Side-chain swaps in a nanobody directed at a bacterial family 2 glycosyltransferase

The site on this bacterial glycosyltransferase family 2 protein posed a problem of mixed chemistry. Its helices and loops carry acidic and basic side chains close together, interspersed with aromatic rings. A binder had to cover the rings while accommodating charges of both signs. All structures and effects on binding described here were predicted by computer, and none was measured.

Target sequence: MKTLTIFTPSYNRAYCLHKCYESLCKQSYKDFDWLIIDDGSTDNTKELVEKWCTRNNGFSIRYIYKNNGGLHTAYNAAIENIETELSMCIDSDDYVPDDGVEKILKFWHKYGSDEYAGIVGLD

Starting nanobody (VHH): EVQLVESGGGLVQAGGSLRLFCAASGFILSDDSVAWLRQAPGKRREWVALIYEDDETDYADSVKDRFTISRDNAKNTVSLQMNSLKPEDTAIYFCARYGKDDKDLWGQGTQVTVSS

Backbone model:
Amino acid sequence: MKTLTIFTPSYNRAYCLHKCYESLCKQSYKDFDWLIIDDGSTDNTKELVEKWCTRNNGFSIRYIYKNNGGLHTAYNAAIENIETELSMCIDSDDYVPDDGVEKILKFWHKYGSDEYAGIVGLD
Amino acid sequence: EVQLVESGGGLVQAGGSLRLFCAASGFILSDDSVAWLRQAPGKRREWVALIYEDDETDYADSVKDRFTISRDNAKNTVSLQMNSLKPEDTAIYFCARYGKDDKDLWGQGTQVTVSS
């Protein structure tokens, strides 16, 4: 099991979601998986994500479609599907710096506790 | 001034071909991912073709094997070759650049109309 789940709520973001995807491919450290919660998109988001799933990314991509309910419902769906020690939300139009995961995990291993799960923000 | 300009659109009969160009001015396009997007009347904008920073490509299933995205770094352009055009391909086509400096750029679009 990986240490970190990065989760991304998405609604009609096929035009820009690849920016996030490419930043994850560039991570210096791949101890994470990516969870995409599709909050009812009517564009071709699913098709784009499925193409990435066929690639050798070094991390897994999970895609969950739900009927549109707004950001808070997508966030709740993500939390219900995360089993990793850490989780982090990245917006569908954003990206992670090349050493972002490495820095987060180094911080967690130094200061984290087995008794707690954590959510960290990037930016 | 930094901008992207699309060209090459027009009216074409079904089965025909067009080549669209996305030209950058004021910056170098070669290290950026570039998307061709389209928007038909009454529809949401959808991605059509992507060329990634490492020059790998992806295509929407609706255009796969008919459209080819390519980069020409000497001309600072990205192009979209569109073959075997169908009336369903009628749309305004946009190119969009996604740079490392958080400046997402897109052009004003070029109209492609495919008559039956």

Residues are numbered sequentially along each chain, not by an antibody convention. Swaps always refer to the binder, and target residues are identified as such. Each mutant was made from, and compared with, the working design, meaning the highest-ranked sequence up to that point.

In the starting model, CDR2 lay against target H18, E22, K26, K51, W52 and R55, while CDR3 reached target Y15, C16, H18, K19 and Y95. The framework also took part: W47 rested on target N44, L48 and K51, and D61 formed a salt bridge with target K51.

Mutant 1. Y98H+D102N, both in CDR3, ranked about level with the starting design and was not kept. Y98 had hydrogen-bonded to the backbone of target Y15, whereas histidine bonded to the backbone of target D93. N102 gave up the aspartate's salt bridge to target K19, and D104 lost its own. These bridges therefore seemed dispensable, unless the new hydrogen bond compensated.

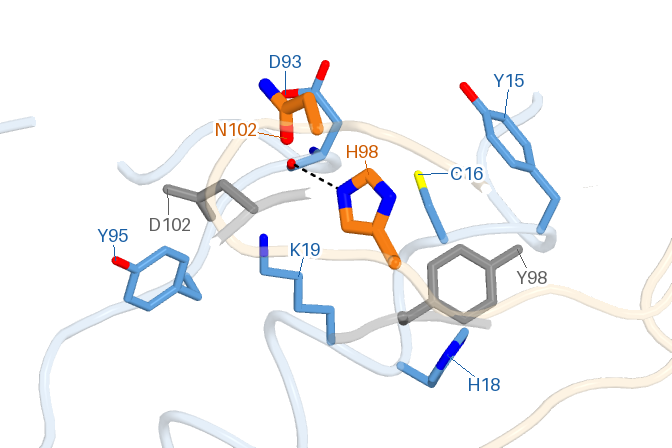
Y98H+D102N near target Y15, K19 and D93, with old side chains in gray, new ones in orange and target residues in blue. These views use one predicted model apiece and draw its polar contacts as dashes; the description keeps to bonds found in a majority of the models.

Mutant 2. With E53Q+T57Q in CDR2, predicted affinity was essentially unchanged, and the starting design stayed. Glutamine at 53 replaced a salt bridge to target K26 with a hydrogen bond and removed a negative charge beside target E22. Position 57 lost its backbone hydrogen bond to target R55, but E56 gained a salt bridge there. Gains and losses may have cancelled.

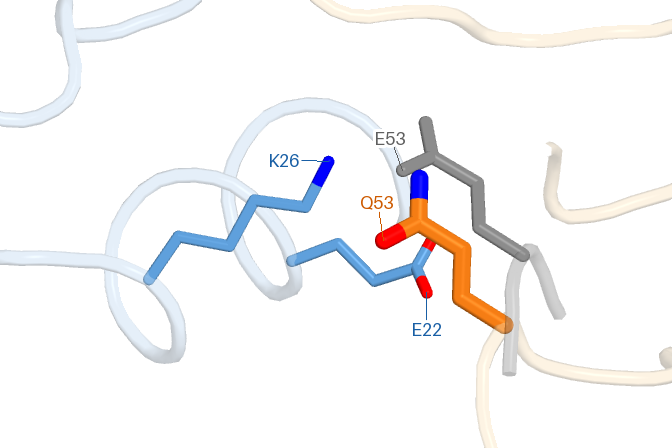
E53Q beside target E22 and K26.

Mutant 3. S33Q+E53T+Y98L+D104W ranked far lower and was discarded. The original residues, spread over all three CDRs, had made polar contacts with target Y15, K19, E22 and K26. The mutant could not be placed reliably on the target, and no single swap could be blamed.

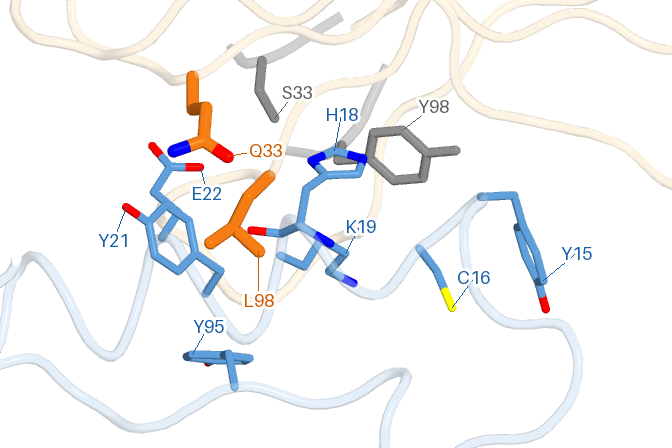
Y98L and S33Q near target Y15, H18, K19 and E22.

Mutant 4. Predicted affinity fell sharply with Y52E+E53D, and no dependable binding mode emerged. Y52 in CDR2 had lain against target E22 and hydrogen-bonded to target W52. Replacing its ring with a carboxylate probably cost packing and added repulsion from target E22, while the shorter D53 may have struggled to reach target K26.

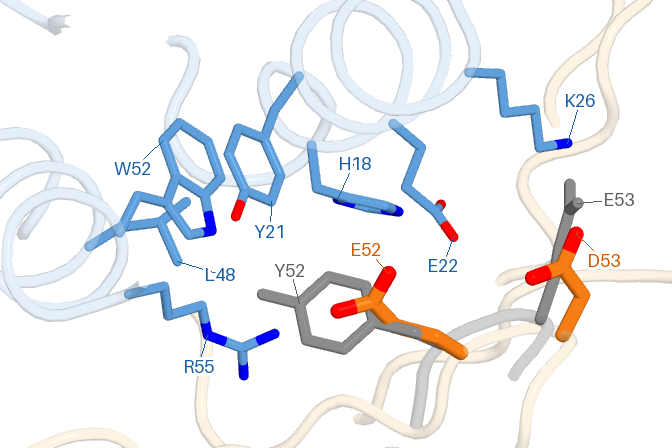
Y52E+E53D laid onto the earlier design's pose, near target E22, K26 and W52.

Mutant 5. T57I+Y98I ranked higher and became the working design. In CDR3, isoleucine gave up the tyrosine's hydrogen bond but packed against target K19 as well as C16 and H18, suggesting that a branched aliphatic group suited this patch. I57 only grazed target R55, losing the backbone hydrogen bond, and framework R44 lost contact with target N12 and T42. Neither swap was tested alone.

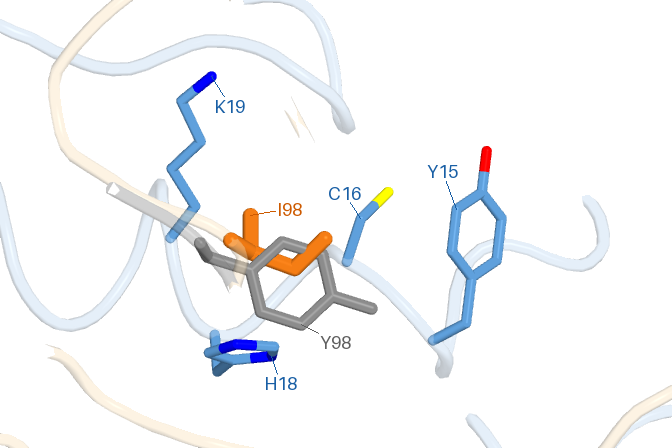
Y98I among target Y15, C16, H18 and K19.

Mutant 6. For L50E+Y52K, predicted affinity was much lower, and the pair was dropped. In the working design, L50 covered target H18 and L48, and Y52 lay against target Y21, E22 and R55. The mutant's position was uncertain. Burying two charges in this closely packed part of CDR2 was plausibly costly, even with target E22 available to the lysine.

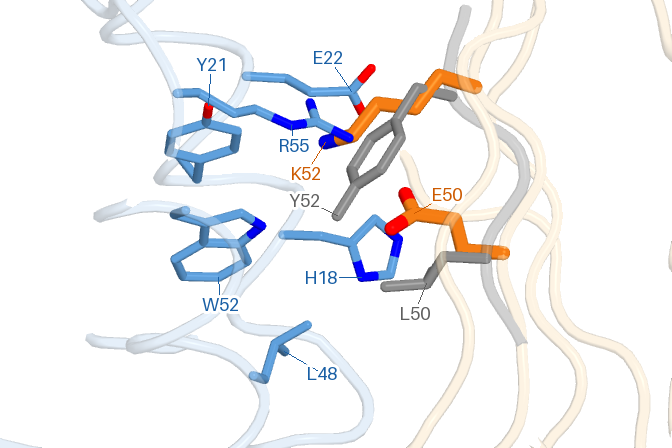
L50E+Y52K laid onto the earlier design's pose, near target H18, Y21, E22 and L48.

Mutant 7. D58E+D101I ranked far below the working design and yielded no trustworthy complex. D58 in CDR2 had packed against target K51 and formed a salt bridge with target R55, whereas D101 in CDR3 had no consistent partner. Glutamate preserved the charge and added just one methylene, so the earlier contacts did not readily explain a loss this large.

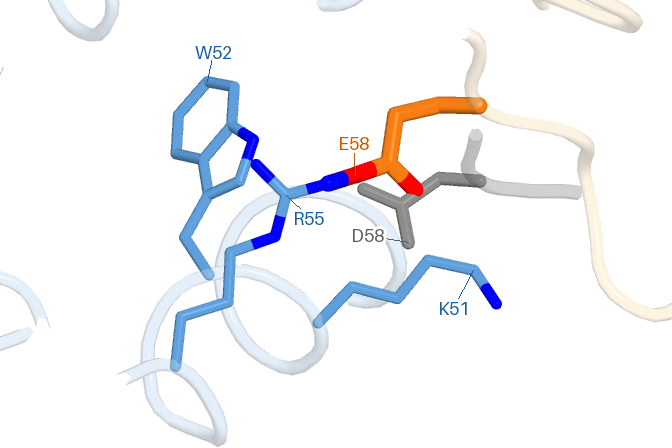
D58E beside target K51, W52 and R55.

Mutant 8. Predicted affinity rose with E56M+K100R, and both swaps were carried forward. In CDR2, methionine packed against target R55, which the glutamate had scarcely reached. In CDR3, K100 had lacked a stable contact, but arginine lay against target Y95 and formed a salt bridge with target D98, despite the nearby positive charge of target K26. Its flat guanidinium group is suited to both roles. D101 also gained a hydrogen bond to target Y95.

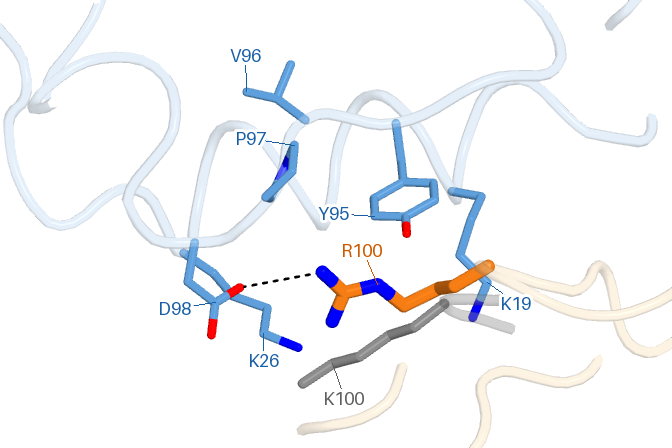
K100R near target K26, Y95 and D98.

Mutant 9. A35L+Y52M+E53D+D101Y ranked much lower, leaving mutant 8 as the working design. The swaps enlarged a CDR1 residue at the edge of target H18, removed the ring that bonded to target W52, shortened an acid that by then bridged to target K19 and K26, and replaced the partner of target Y95. With no reliable model of the complex, their effects could not be separated.

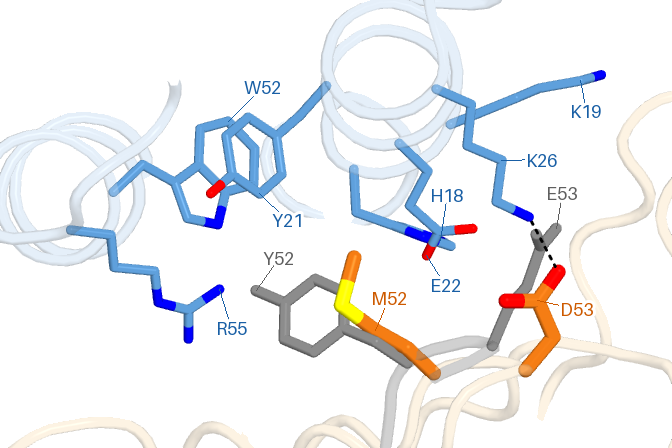
Y52M+E53D near target K19, E22, K26 and W52.

Mutant 10. Y52F+R100Y brought a large fall in predicted affinity and was set aside. F52 still packed against target Y21 and E22, and also touched target H18 and W52, but it lacked the hydroxyl for a hydrogen bond to the latter. Y100 kept contact with target Y95 and bonded to target K26, but forfeited the salt bridge to target D98. Added ring packing apparently did not make up for one or both polar losses.

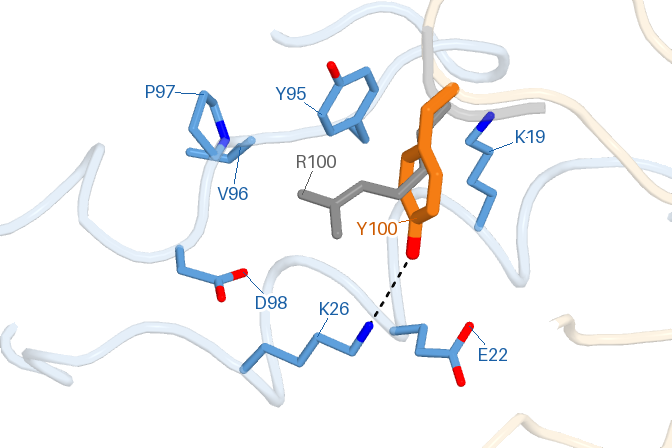
R100Y near target K19, K26, Y95 and D98.

Mutant 11. The CDR1 pair D32E+S33K ranked far lower and was not adopted. D32 had only brushed target K19, while S33 hydrogen-bonded to target E22. Lysine might in principle have paired with that glutamate, but no convincing binding mode was found. A long side chain may not fit where serine sat.

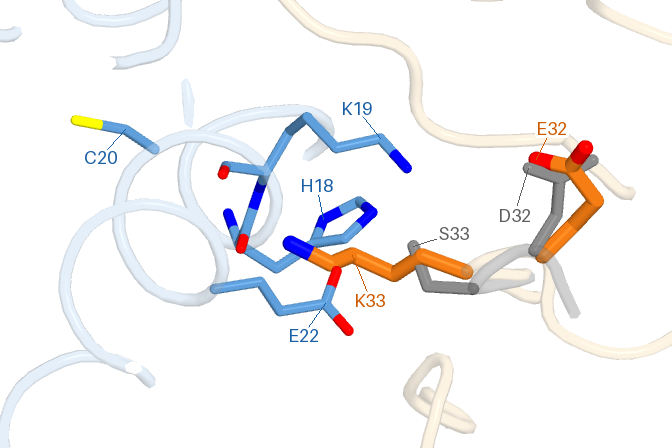
D32E+S33K laid onto the earlier design's pose, near target H18, K19 and E22.

Mutant 12. With G99D+D101Y in CDR3, predicted affinity was lower, and the working design stood. G99 had been in marginal contact with target K19, and aspartate found no lasting partner. Y101 exchanged a hydrogen bond to target Y95 for packing against it. Either that exchange or the loss of glycine's flexibility could have been responsible.

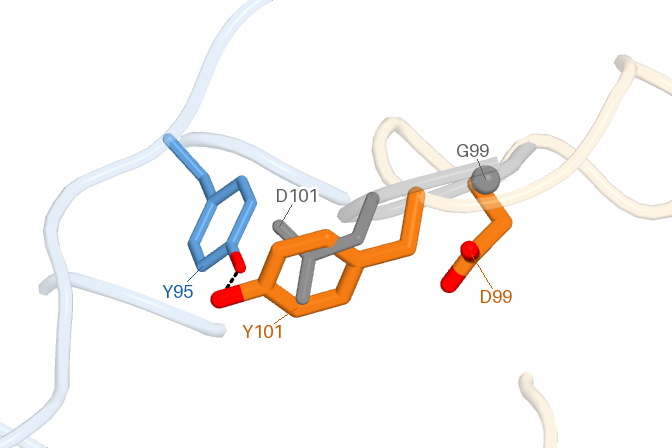
G99D+D101Y with target Y95.

Mutant 13. Y59R+G99D ranked lower and was not retained. In CDR2, arginine preserved the backbone hydrogen bond from position 59 to target K51, and this time D99 bonded through its backbone to target K19. These contacts did not account for the decline, although its recurrence with G99D suggested that aspartate was unfavorable there.

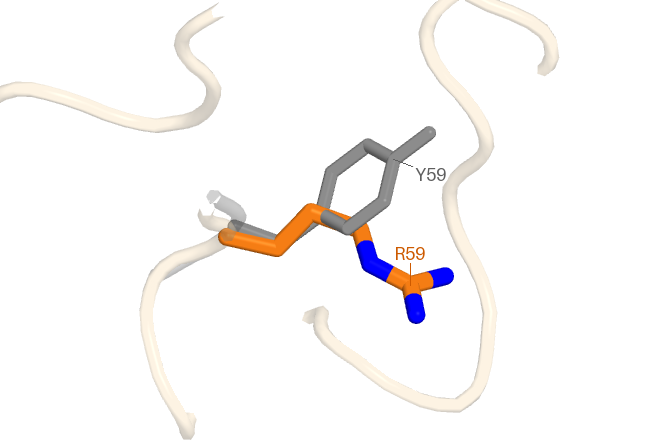
Y59R, with no target residue close enough to be drawn.

Mutant 14. For A35V+E53Q+M56D+G99K, predicted affinity was higher, and all four swaps entered the working design. Valine packed against target H18, which alanine had hardly touched. Q53 gave up salt bridges to target K19 and K26, but hydrogen-bonded to the latter and no longer set a like charge against target E22. D56 kept the packing on target R55 and added a salt bridge, while K99 remained peripheral. Since E53Q had been part of a neutral pair in mutant 2, positions 35 and 56 offered plausible but unproven explanations.

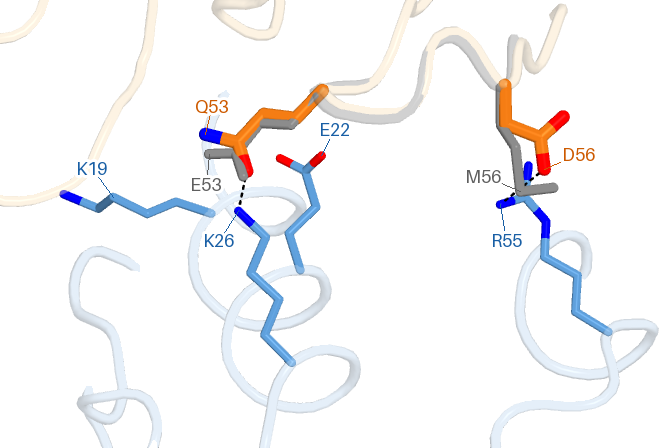
E53Q+M56D near target K19, E22, K26 and R55.

Mutant 15. D58W+D104M ranked far lower, had no well-defined position on the target and was discarded. D104 in CDR3 had made only a glancing contact with target K19. The likelier cause was at 58, where a bulky, uncharged indole replaced the small acid that packed against target K51 and paired with target R55.

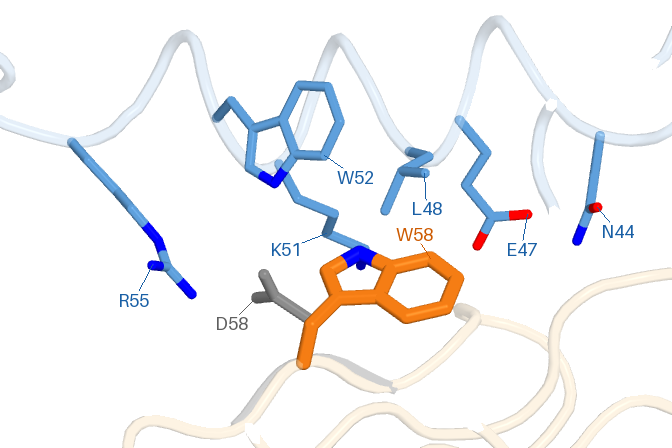
D58W laid onto the earlier design's pose, near target K51, W52 and R55.

Mutant 16. Predicted affinity fell steeply with D58E+Y59F+I98P+K99R, so mutant 14 remained the working design. E58 and F59 reproduced their predecessors' contacts. In CDR3, P98 touched target Y15 in place of K19, R99 had no persistent contact, and R100 switched its salt bridge from target D98 to target D94. Proline may have reshaped the loop, although D58E had also appeared in the low-ranking mutant 7.

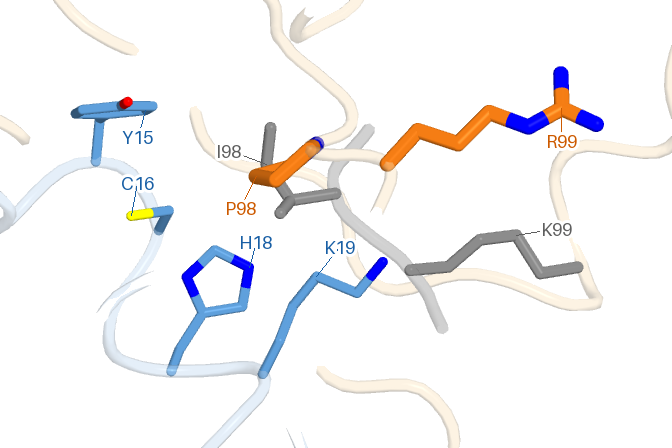
I98P+K99R near target Y15, C16, H18 and K19.

Mutant 17. L50F+Y52W ranked much lower and was not kept. L50 had rested on target H18, and Y52 had fitted among target Y21, E22, W52 and R55. The model could not settle on a complex. Both swaps kept hydrophobic character but added bulk, which may have overfilled this part of the CDR2 interface.

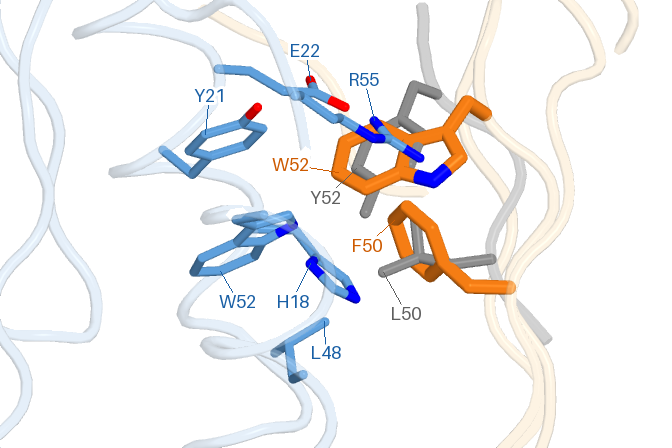
L50F+Y52W near target H18, Y21, E22 and W52.

Mutant 18. Y59N+K99R left predicted affinity about the same and was not carried forward. N59 retained the backbone hydrogen bond to target K51, and R99, like the lysine, only skimmed target K19. Neither side chain appeared to matter much for contact, which also made K99R an unlikely cause of the fall in mutant 16.

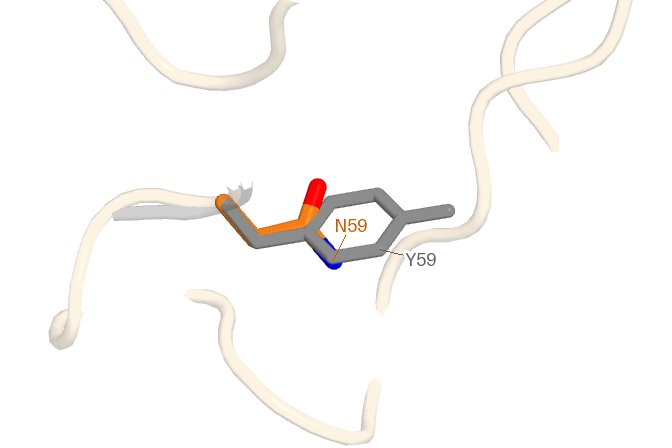
Y59N, with no target residue close enough to be drawn.

The best design overall was mutant 14, which carried A35V+E53Q+E56D+T57I+Y98I+G99K+K100R relative to the start. It ranked far higher than the starting nanobody, and its interface was predicted with confidence.

Final nanobody: EVQLVESGGGLVQAGGSLRLFCAASGFILSDDSVVWLRQAPGKRREWVALIYQDDDIDYADSVKDRFTISRDNAKNTVSLQMNSLKPEDTAIYFCARIKRDDKDLWGQGTQVTVSS

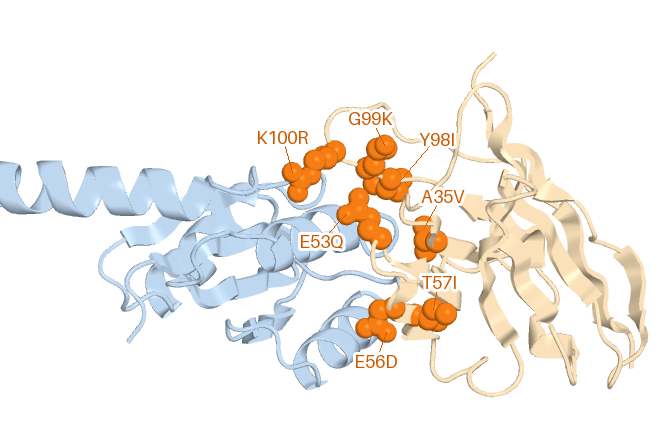
The whole final complex, with the target in pale blue, the binder in pale orange and the side chains that differ from the start as orange spheres.

The predictions favored a closely fitted hydrophobic center, although swaps always came in groups and individual roles remained inferences. V35 and L50 covered target H18, I98 lay against target C16, H18 and K19, and Y52 both packed against target Y21 and E22 and hydrogen-bonded to target W52. Framework L37, R44, W47, D61 and W106, never varied, extended the interface over target Y15, T42, N44, E47, L48 and K51.

Around this center, the favored polar groups were a small hydroxyl at 33 for target E22, glutamine at 53 for target K26, aspartates at 56 and 58 for target R55, and arginine at 100 for target Y95 and D98, supported by D101. Position 59 bonded through its backbone and tolerated asparagine. The predictions argued against replacing Y52 or D58, since every mutant that did so ranked far lower. They also disfavored combinations with charge or extra bulk at 50, long side chains at 33, proline at 98 or aspartate at 99.